Engineer: The target is ribonuclease VapC: MAYLIDTNVLCEQRKGPSADPGVQRFALRCEEEGDQPQISAISLGEIRYGIEKLRHRGDLPQADGLENWFAEVLFEYQNRVLPVDAEVAQLWGHLRVPHQQDPVDKLIAATAIAHGLTMVTRNVRHFQQAGLDIVNPFSN

The starting nanobody is: QLQLVESGGGLVQAGGSMRLSCAASRNDNIFIMGWHRQAPGKQRELVAKIRGSSTSYADSVKGRFTISRDNTKNTVYLQMNSLKVEDTAVYYCAAYDSLEFRIYWGQGTQVTVSS

Structure prediction before any mutation:
């Protein structure tokens, strides 16, 4: 077991049988091998931000639907959420120089690097960092 | 604050049944309740959860375990049938408070299934 999934992979898994076939195969392989992928606490913040944007613009039915799903994710992933501790935070600062782009992605990358995890993401270019192994599970 | 008290664990023969209970000290803002378990040498895993009338189960327990909730008693139950040795674990009650964005845990109850 050695995976950190990003926010987009987690959200794709919400679709269940309608999810991207590659993402479904990744989930099945993890189940067969007894791997339980981890997520960053930052992904929780990204999902919360998305919910709050929907509420702010008045899209309450969609916000409530995401809220229900997110509560279930939190309930399931309780022991698989990795925090931003002091070591992750310092690594994050290191990764932001000289290229400042995508600071949130770099924070998730710092989490994966600090824990020796393979990053699972669609956005391979956003996570190209020294010392980070990356897998794109998506079929397309 | 929310306190969760589990009961009902113990020793049972394979093929047998057992019912776990978890009493909550309050019911307001408790959006999800459910059960996780941790077998020796394994990570804690979700077993079952209930949100309103919606229930969900781990694949390994579907058809054998049933979760239910009695809001008048602030209690969630896990009925475990056709128990297998691999169901041996510490079972933890959990509840998600939607106002605090927080999960509360019970102290755990041991379930041991002997062959």
């Amino acid at each position: 077991m050695a995976y950190l999934i990003d926010t987009n992979v987690l959200c794709e898994q919400r679709k269940g049988p309608s999810a991207d076939p590659g993402v479904q195969r990744f989930a099945l392989r993890c189940e067969e091998e007894g791997d339980q992928p981890q997520i960053s606490a930052i992904s929780l913040g990204e999902i919360r931000y998305g919910i709050e944007k929907l509420r702010h613009r008045g899209d309450l039915p969609q916000a409530d639907g995401l809220e229900n799903w997110f509560a279930e994710v939190l309930f399931e992933y309780q022991n698989r959420v990795l925090p931003v501790d002091a070591e992750v935070a310092q690594l994050w600062g290191h990764l932001r120089v000289p290229h400042q782009q995508d600071p949130v992605d770099k924070l998730i990358a710092a989490t994966a690097i600090a824990h020796g995890l393979t990053m699972v993401t669609r956005n391979v270019r956003h996570f190209q960092q020294a010392g980070l192994d990356i897998v794109n599970p998506f079929s397309n | 604050q929310l306190q969760l008290v589990e009961s009902g664990g113990g020793l049972v023969q394979a093929g047998g049944s057992m019912r776990l209970s978890c009493a909550a000290s309050r019911n307001d803002n408790i959006f999800i309740m459910g059960w996780h378990r941790q077998a020796p040498g394994k990570q804690r895993e979700l077993v079952a959860k209930i949100r309103g009338s919606s229930t969900s189960y781990a694949d390994s327990v579907k058809g054998r375990f049933t979760i239910s909730r009695d809001n008048t008693k602030n209690t969630v139950y896990l009925q475990m049938n056709s128990l297998k040795v691999e169901d041996t674990a510490v079972y933890y009650c959990a509840a998600y408070d939607s106002l605090e964005f927080r999960i509360y845990w019970g102290q755990g109850t041991q379930v041991t299934v002997s062959s």

Analyst: Every structure and binding outcome here is a computed prediction, not a measurement.

Engineer: Numbering each chain sequentially, is the binder swap I32F an upgrade?

Analyst: No, a predicted downgrade. I32, in CDR1, rests against the target's A71, E72 and F75. The mutant cannot be placed reliably, so I can only infer that a rigid aromatic ring fits this helical surface less well than isoleucine.

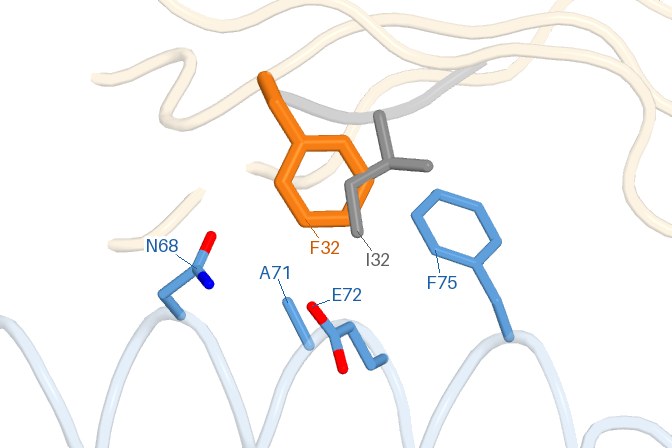
I32F beside target A71, E72 and F75, with the old side chain gray, the new one orange and target residues blue. The close-ups each come from a single predicted structure, whose polar contacts are dashed; only those that persist from model to model count as bonds in the text.

Engineer: Would Y96K hurt the binder's grip?

Analyst: Yes, it is predicted to weaken binding greatly. Y96, in CDR3, covers the target's A71 and L74. The lysine mutant has no dependable pose, but trading a broad ring for a flexible, charged chain probably leaves that nonpolar patch poorly covered.

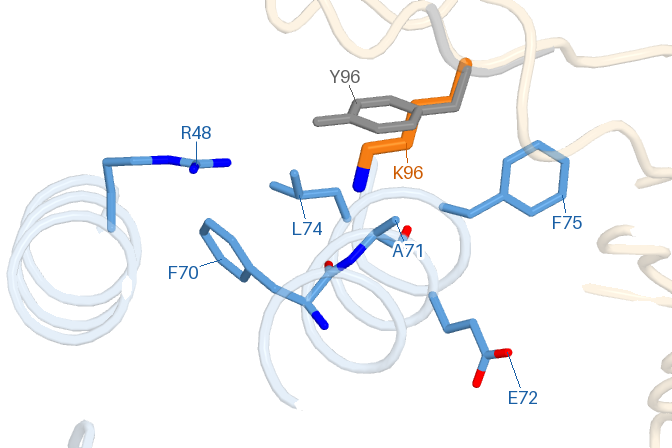
Y96K laid onto the baseline pose, near target A71, L74 and F75.

Engineer: What is the expected effect of G34H?

Analyst: It is expected to diminish binding sharply. G34, in CDR1, only grazes the target's F75, which several other binder residues surround. Glycine's lack of a side chain may leave room for that ring, and histidine could crowd it, though the mutant's placement is uncertain.

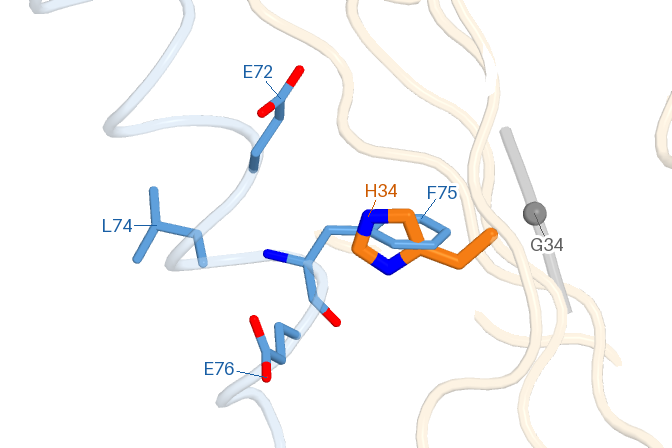
G34H laid onto the baseline pose, near target E72, L74, F75 and E76.

Engineer: Would replacing the baseline with the K49N mutant improve our hit?

Analyst: No, a predicted setback. K49, in CDR2, lies against the target's E72 and F75. No trustworthy pose emerges for the mutant. Asparagine presumably lacks both the reach to cover F75 and the positive charge that suits a neighboring glutamate.

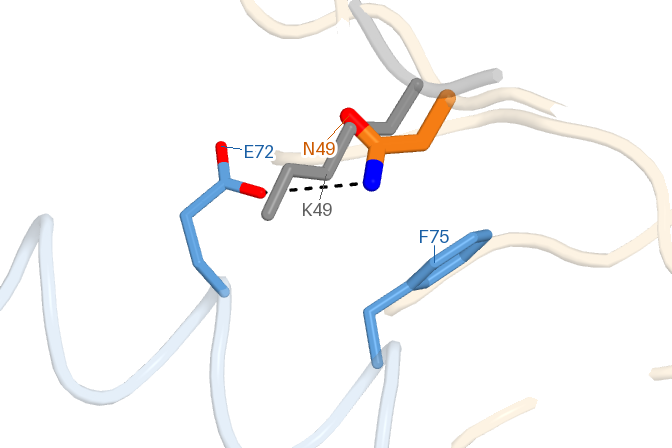
K49N with target E72 and F75.

Engineer: Consider G34S with K49R. Does the pair raise, lower or preserve binding?

Analyst: It lowers predicted binding a great deal. Both original residues border the target's F75, and the new contacts are unresolved. Serine adds a polar side chain where there was none, while arginine keeps the charge but has a wider tip. Either could disturb the fit, and the pair doesn't separate them.

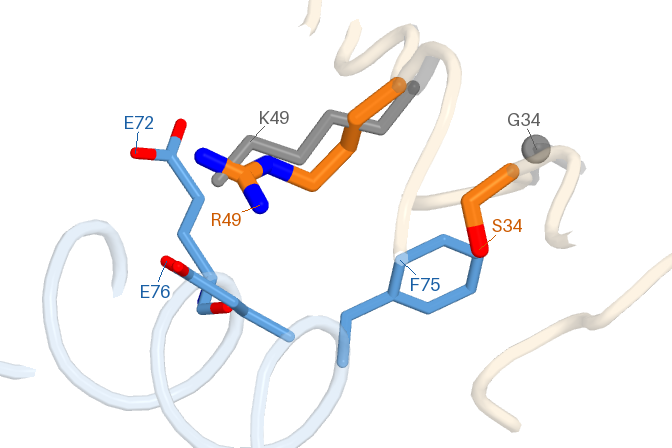
G34S and K49R laid onto the baseline pose, near target E72, F75 and E76.

Engineer: Is I32M with Y96L an upgrade?

Analyst: No, a computed downgrade. Together, I32 and Y96 cover the target's A71, E72, L74 and F75. Both replacements are hydrophobic, which suggests that shape matters here as well as greasiness. The mutant's pose is uncertain, and neither swap can be blamed alone.

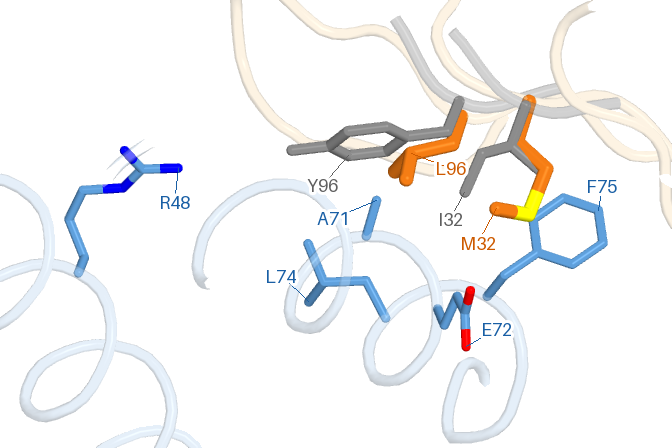
I32M and Y96L with target A71, E72, L74 and F75.

Engineer: Would G34A with A95S hurt the grip?

Analyst: Yes, modelled binding is much weaker. G34 and the CDR3 residue A95 each just brush the target's F75, and the mutant finds no convincing placement. Every mutant that replaces G34 fares badly, consistent with a need for space there, although A95S may contribute here.

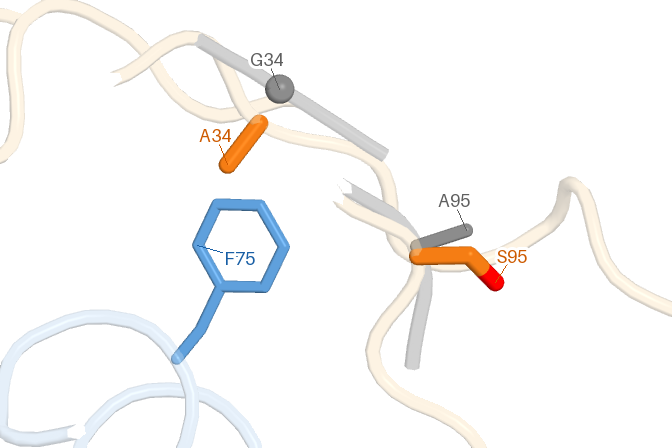
G34A and A95S laid onto the baseline pose, beside target F75.

Engineer: In short, what should F31L do to binding?

Analyst: It is expected to enhance it. In CDR1, F31 touches the target's N68 and A71, whereas leucine keeps only A71. A smaller side chain may sit more comfortably against the helix, but the contacts alone don't explain the gain. F31L joins the baseline.

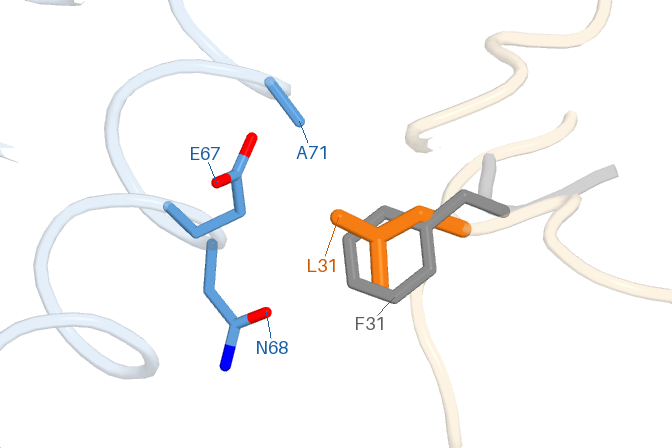
F31L with target E67, N68 and A71.

Engineer: Would adding F101R to that baseline improve our hit?

Analyst: Yes, a predicted improvement. F101, in CDR3, leans on the target's R48. Arginine instead forms a salt bridge with the target's E67, which seems to outweigh having its positive charge near R48. Elsewhere, binder K49 gains a salt bridge to E72 and binder D59 meets E31, while the binder's L31 and I103 lose touch with A71 and L74, respectively. F101R is carried forward.

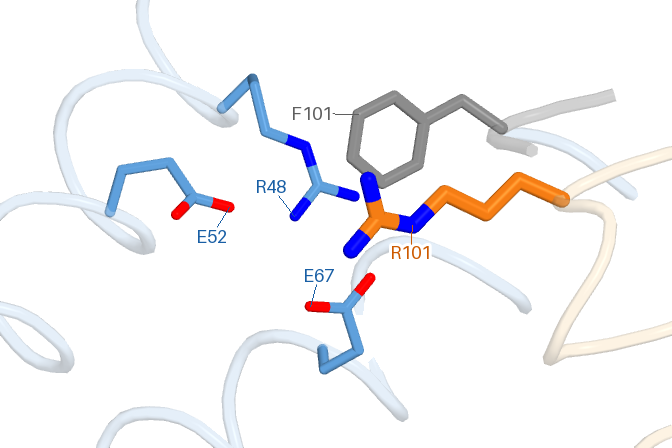
F101R with target R48, E52 and E67.

Engineer: Consider R51H with I103V. Is binding raised, lowered or preserved?

Analyst: Raised, in the prediction. In CDR2, R51 touches the target's N68 and forms a salt bridge with E72. Histidine keeps the N68 contact, lies against E72 and hydrogen-bonds to it. In CDR3, valine retains isoleucine's contacts with the target's F75 and Q78. Binder W105 gains a hydrogen bond to Q78, while binder K49 loses its bridge to E72. Closer fit may be compensating for the lost charge pairs, but this mutant cannot apportion the credit. Both swaps enter the baseline.

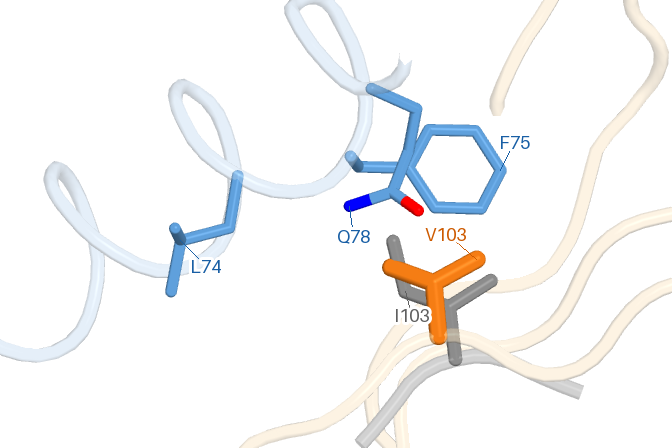
I103V with target L74, F75 and Q78.

Engineer: Is R101Y an upgrade?

Analyst: No, it is modelled as a downgrade. Tyrosine rests on the target's R48 and hydrogen-bonds to it, but gives up the salt bridge to E67. Among other shifts, binder V103 leaves F75 and binder W105 loses its hydrogen bond to Q78. The new bond apparently does not repay those losses.

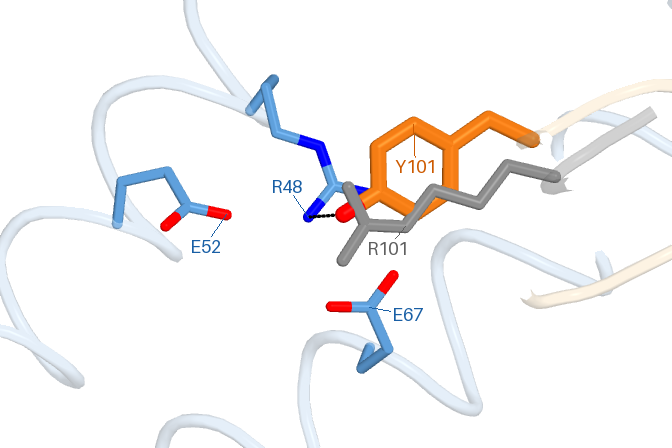
R101Y with target R48, E52 and E67.

Engineer: Would V103D hurt the binder's hold on the target?

Analyst: Yes, predicted binding falls steeply. Aspartate touches the same target residues as valine, F75 and Q78, so the explanation probably lies in chemistry. A carboxylate pressed against a phenyl ring sheds water without gaining a positive partner.

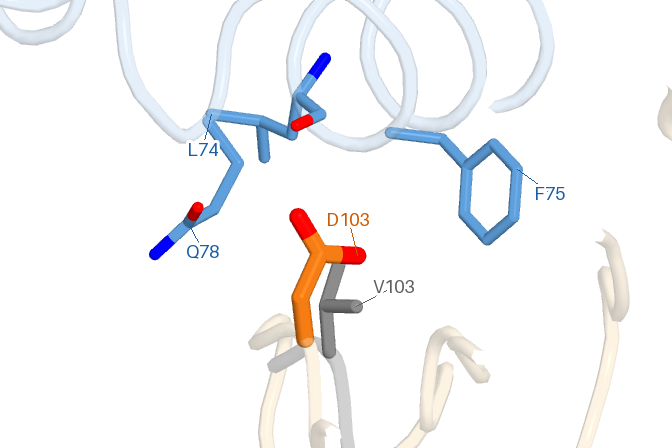
V103D with target L74, F75 and Q78.

Engineer: What effect should I expect from R101N?

Analyst: It is expected to diminish binding. Arginine lies along the target's R48 and pairs with E67, while asparagine scarcely reaches either. Removing the like charge near the target's R48 and R55 seems not to make up for the lost reach and salt bridge.

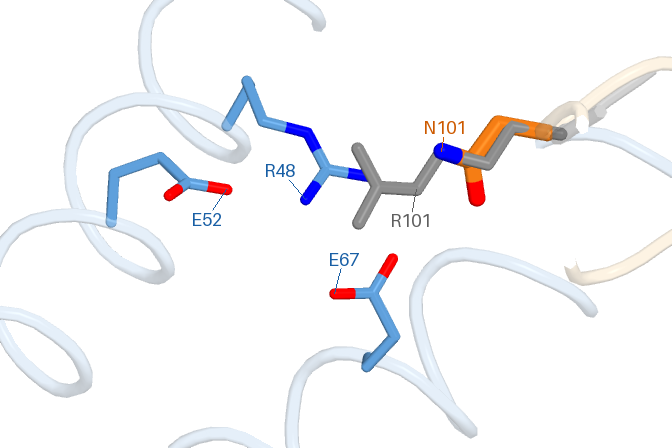
R101N with target R48, E52 and E67.

Engineer: Would moving from the baseline to I32V improve our hit?

Analyst: No, a computed setback. Valine, one carbon smaller, keeps the target's A71 and F75 but loses E72. Binder R101 also switches its salt bridge from E67 to E52, binder K49 gains one with E76, and binder V103 leaves F75. Since phenylalanine also does worse, isoleucine's size and shape seem well matched to this spot.

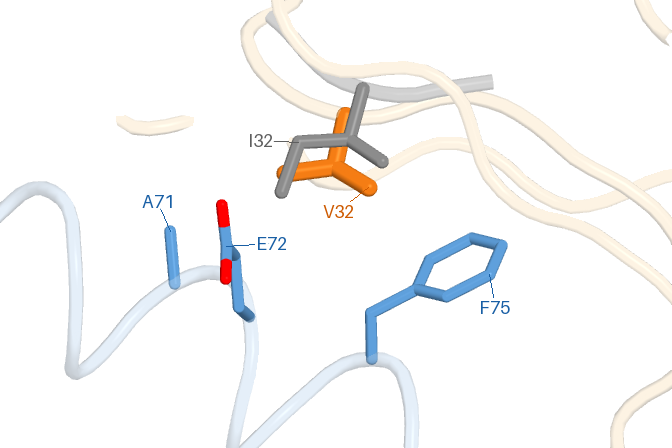
I32V with target A71, E72 and F75.

Engineer: Consider V103I. Does it raise, lower or preserve binding?

Analyst: It lowers predicted binding. Isoleucine adds the target's L74 to valine's contacts with F75 and Q78, but binder W105 loses its hydrogen bond to Q78, perhaps because the extra bulk shifts the local fit. This reversal isolates one of the earlier paired swaps: with H51 present, valine is favored.

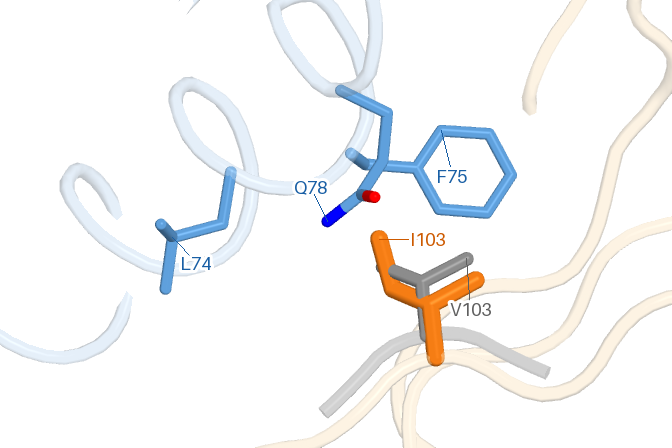
V103I with target L74, F75 and Q78.

Engineer: Is R101D an upgrade?

Analyst: No, the prediction is a downgrade. Aspartate reverses the charge relationships, forming a salt bridge with the target's R48 while sitting near the like-charged E67. In this mixed patch, a long side chain that pairs with E67 appears more useful than a short one that pairs with R48.

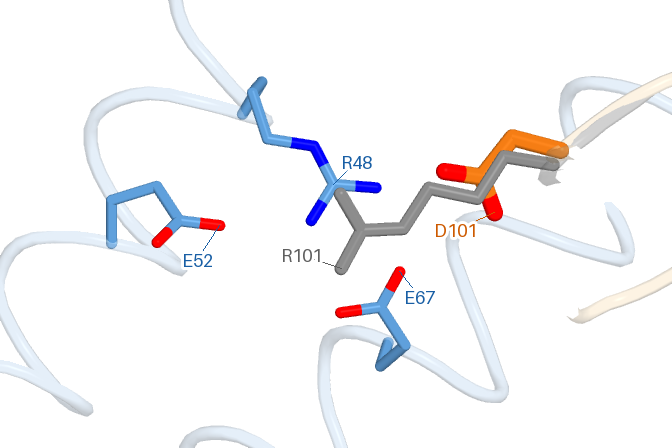
R101D with target R48, E52 and E67.

Engineer: Would D28E hurt the grip?

Analyst: No, binding is predicted to hold about steady. Neither acid makes lasting contact with the target from this CDR1 position, so a longer chain with the same charge plausibly matters little. The baseline keeps D28.

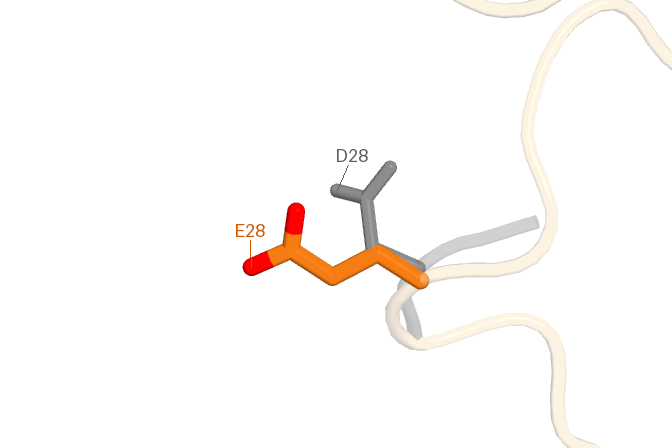
D28E, with no target residue close enough to be drawn.

Engineer: Which design comes out best overall?

Analyst: The one carrying F31L, R51H, F101R and I103V. Its modelled interface is confident, and its predicted binding is far better than the starting nanobody's. Its sequence is: QLQLVESGGGLVQAGGSMRLSCAASRNDNILIMGWHRQAPGKQRELVAKIHGSSTSYADSVKGRFTISRDNTKNTVYLQMNSLKVEDTAVYYCAAYDSLERRVYWGQGTQVTVSS

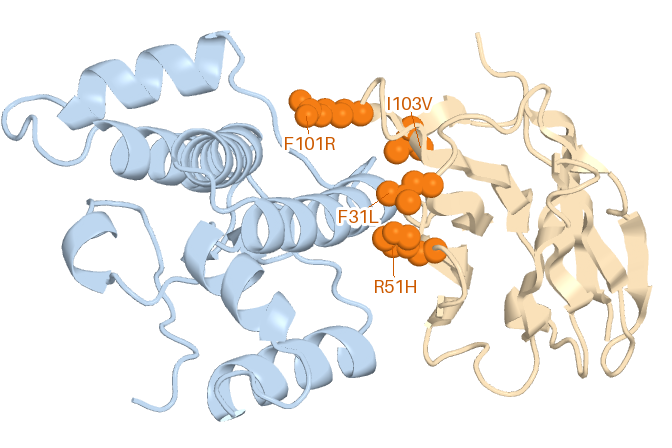
The whole final complex, with the target pale blue, the binder pale orange and the side chains that differ from the start as orange spheres.

Engineer: What does this target want from a binder?

Analyst: The predictions favor a close, largely nonpolar fit around the target's F75 and neighboring A71 and L74. On the binder, that means isoleucine at 32, tyrosine at 96, compact valine at 103 and the long lysine at 49, with glycine at 34 apparently leaving room. Binder H36, L46 and A94 also surround F75, though no swap tests them.

Around that core, they favor arginine at binder position 101, reaching the target's E67, and leucine over phenylalanine at 31. The best design also has hydrogen bonds from binder H51 to target E72 and from binder W105 to target Q78, though histidine's own contribution is unsettled.

They argue against a side chain at 34, a charge replacing the packing residue at 96 or 103, a larger or smaller residue at 32, and aromatic, short polar or acidic residues at 101. An added contact or salt bridge does not by itself improve predicted binding, so weigh each against what the rest of the interface gives up.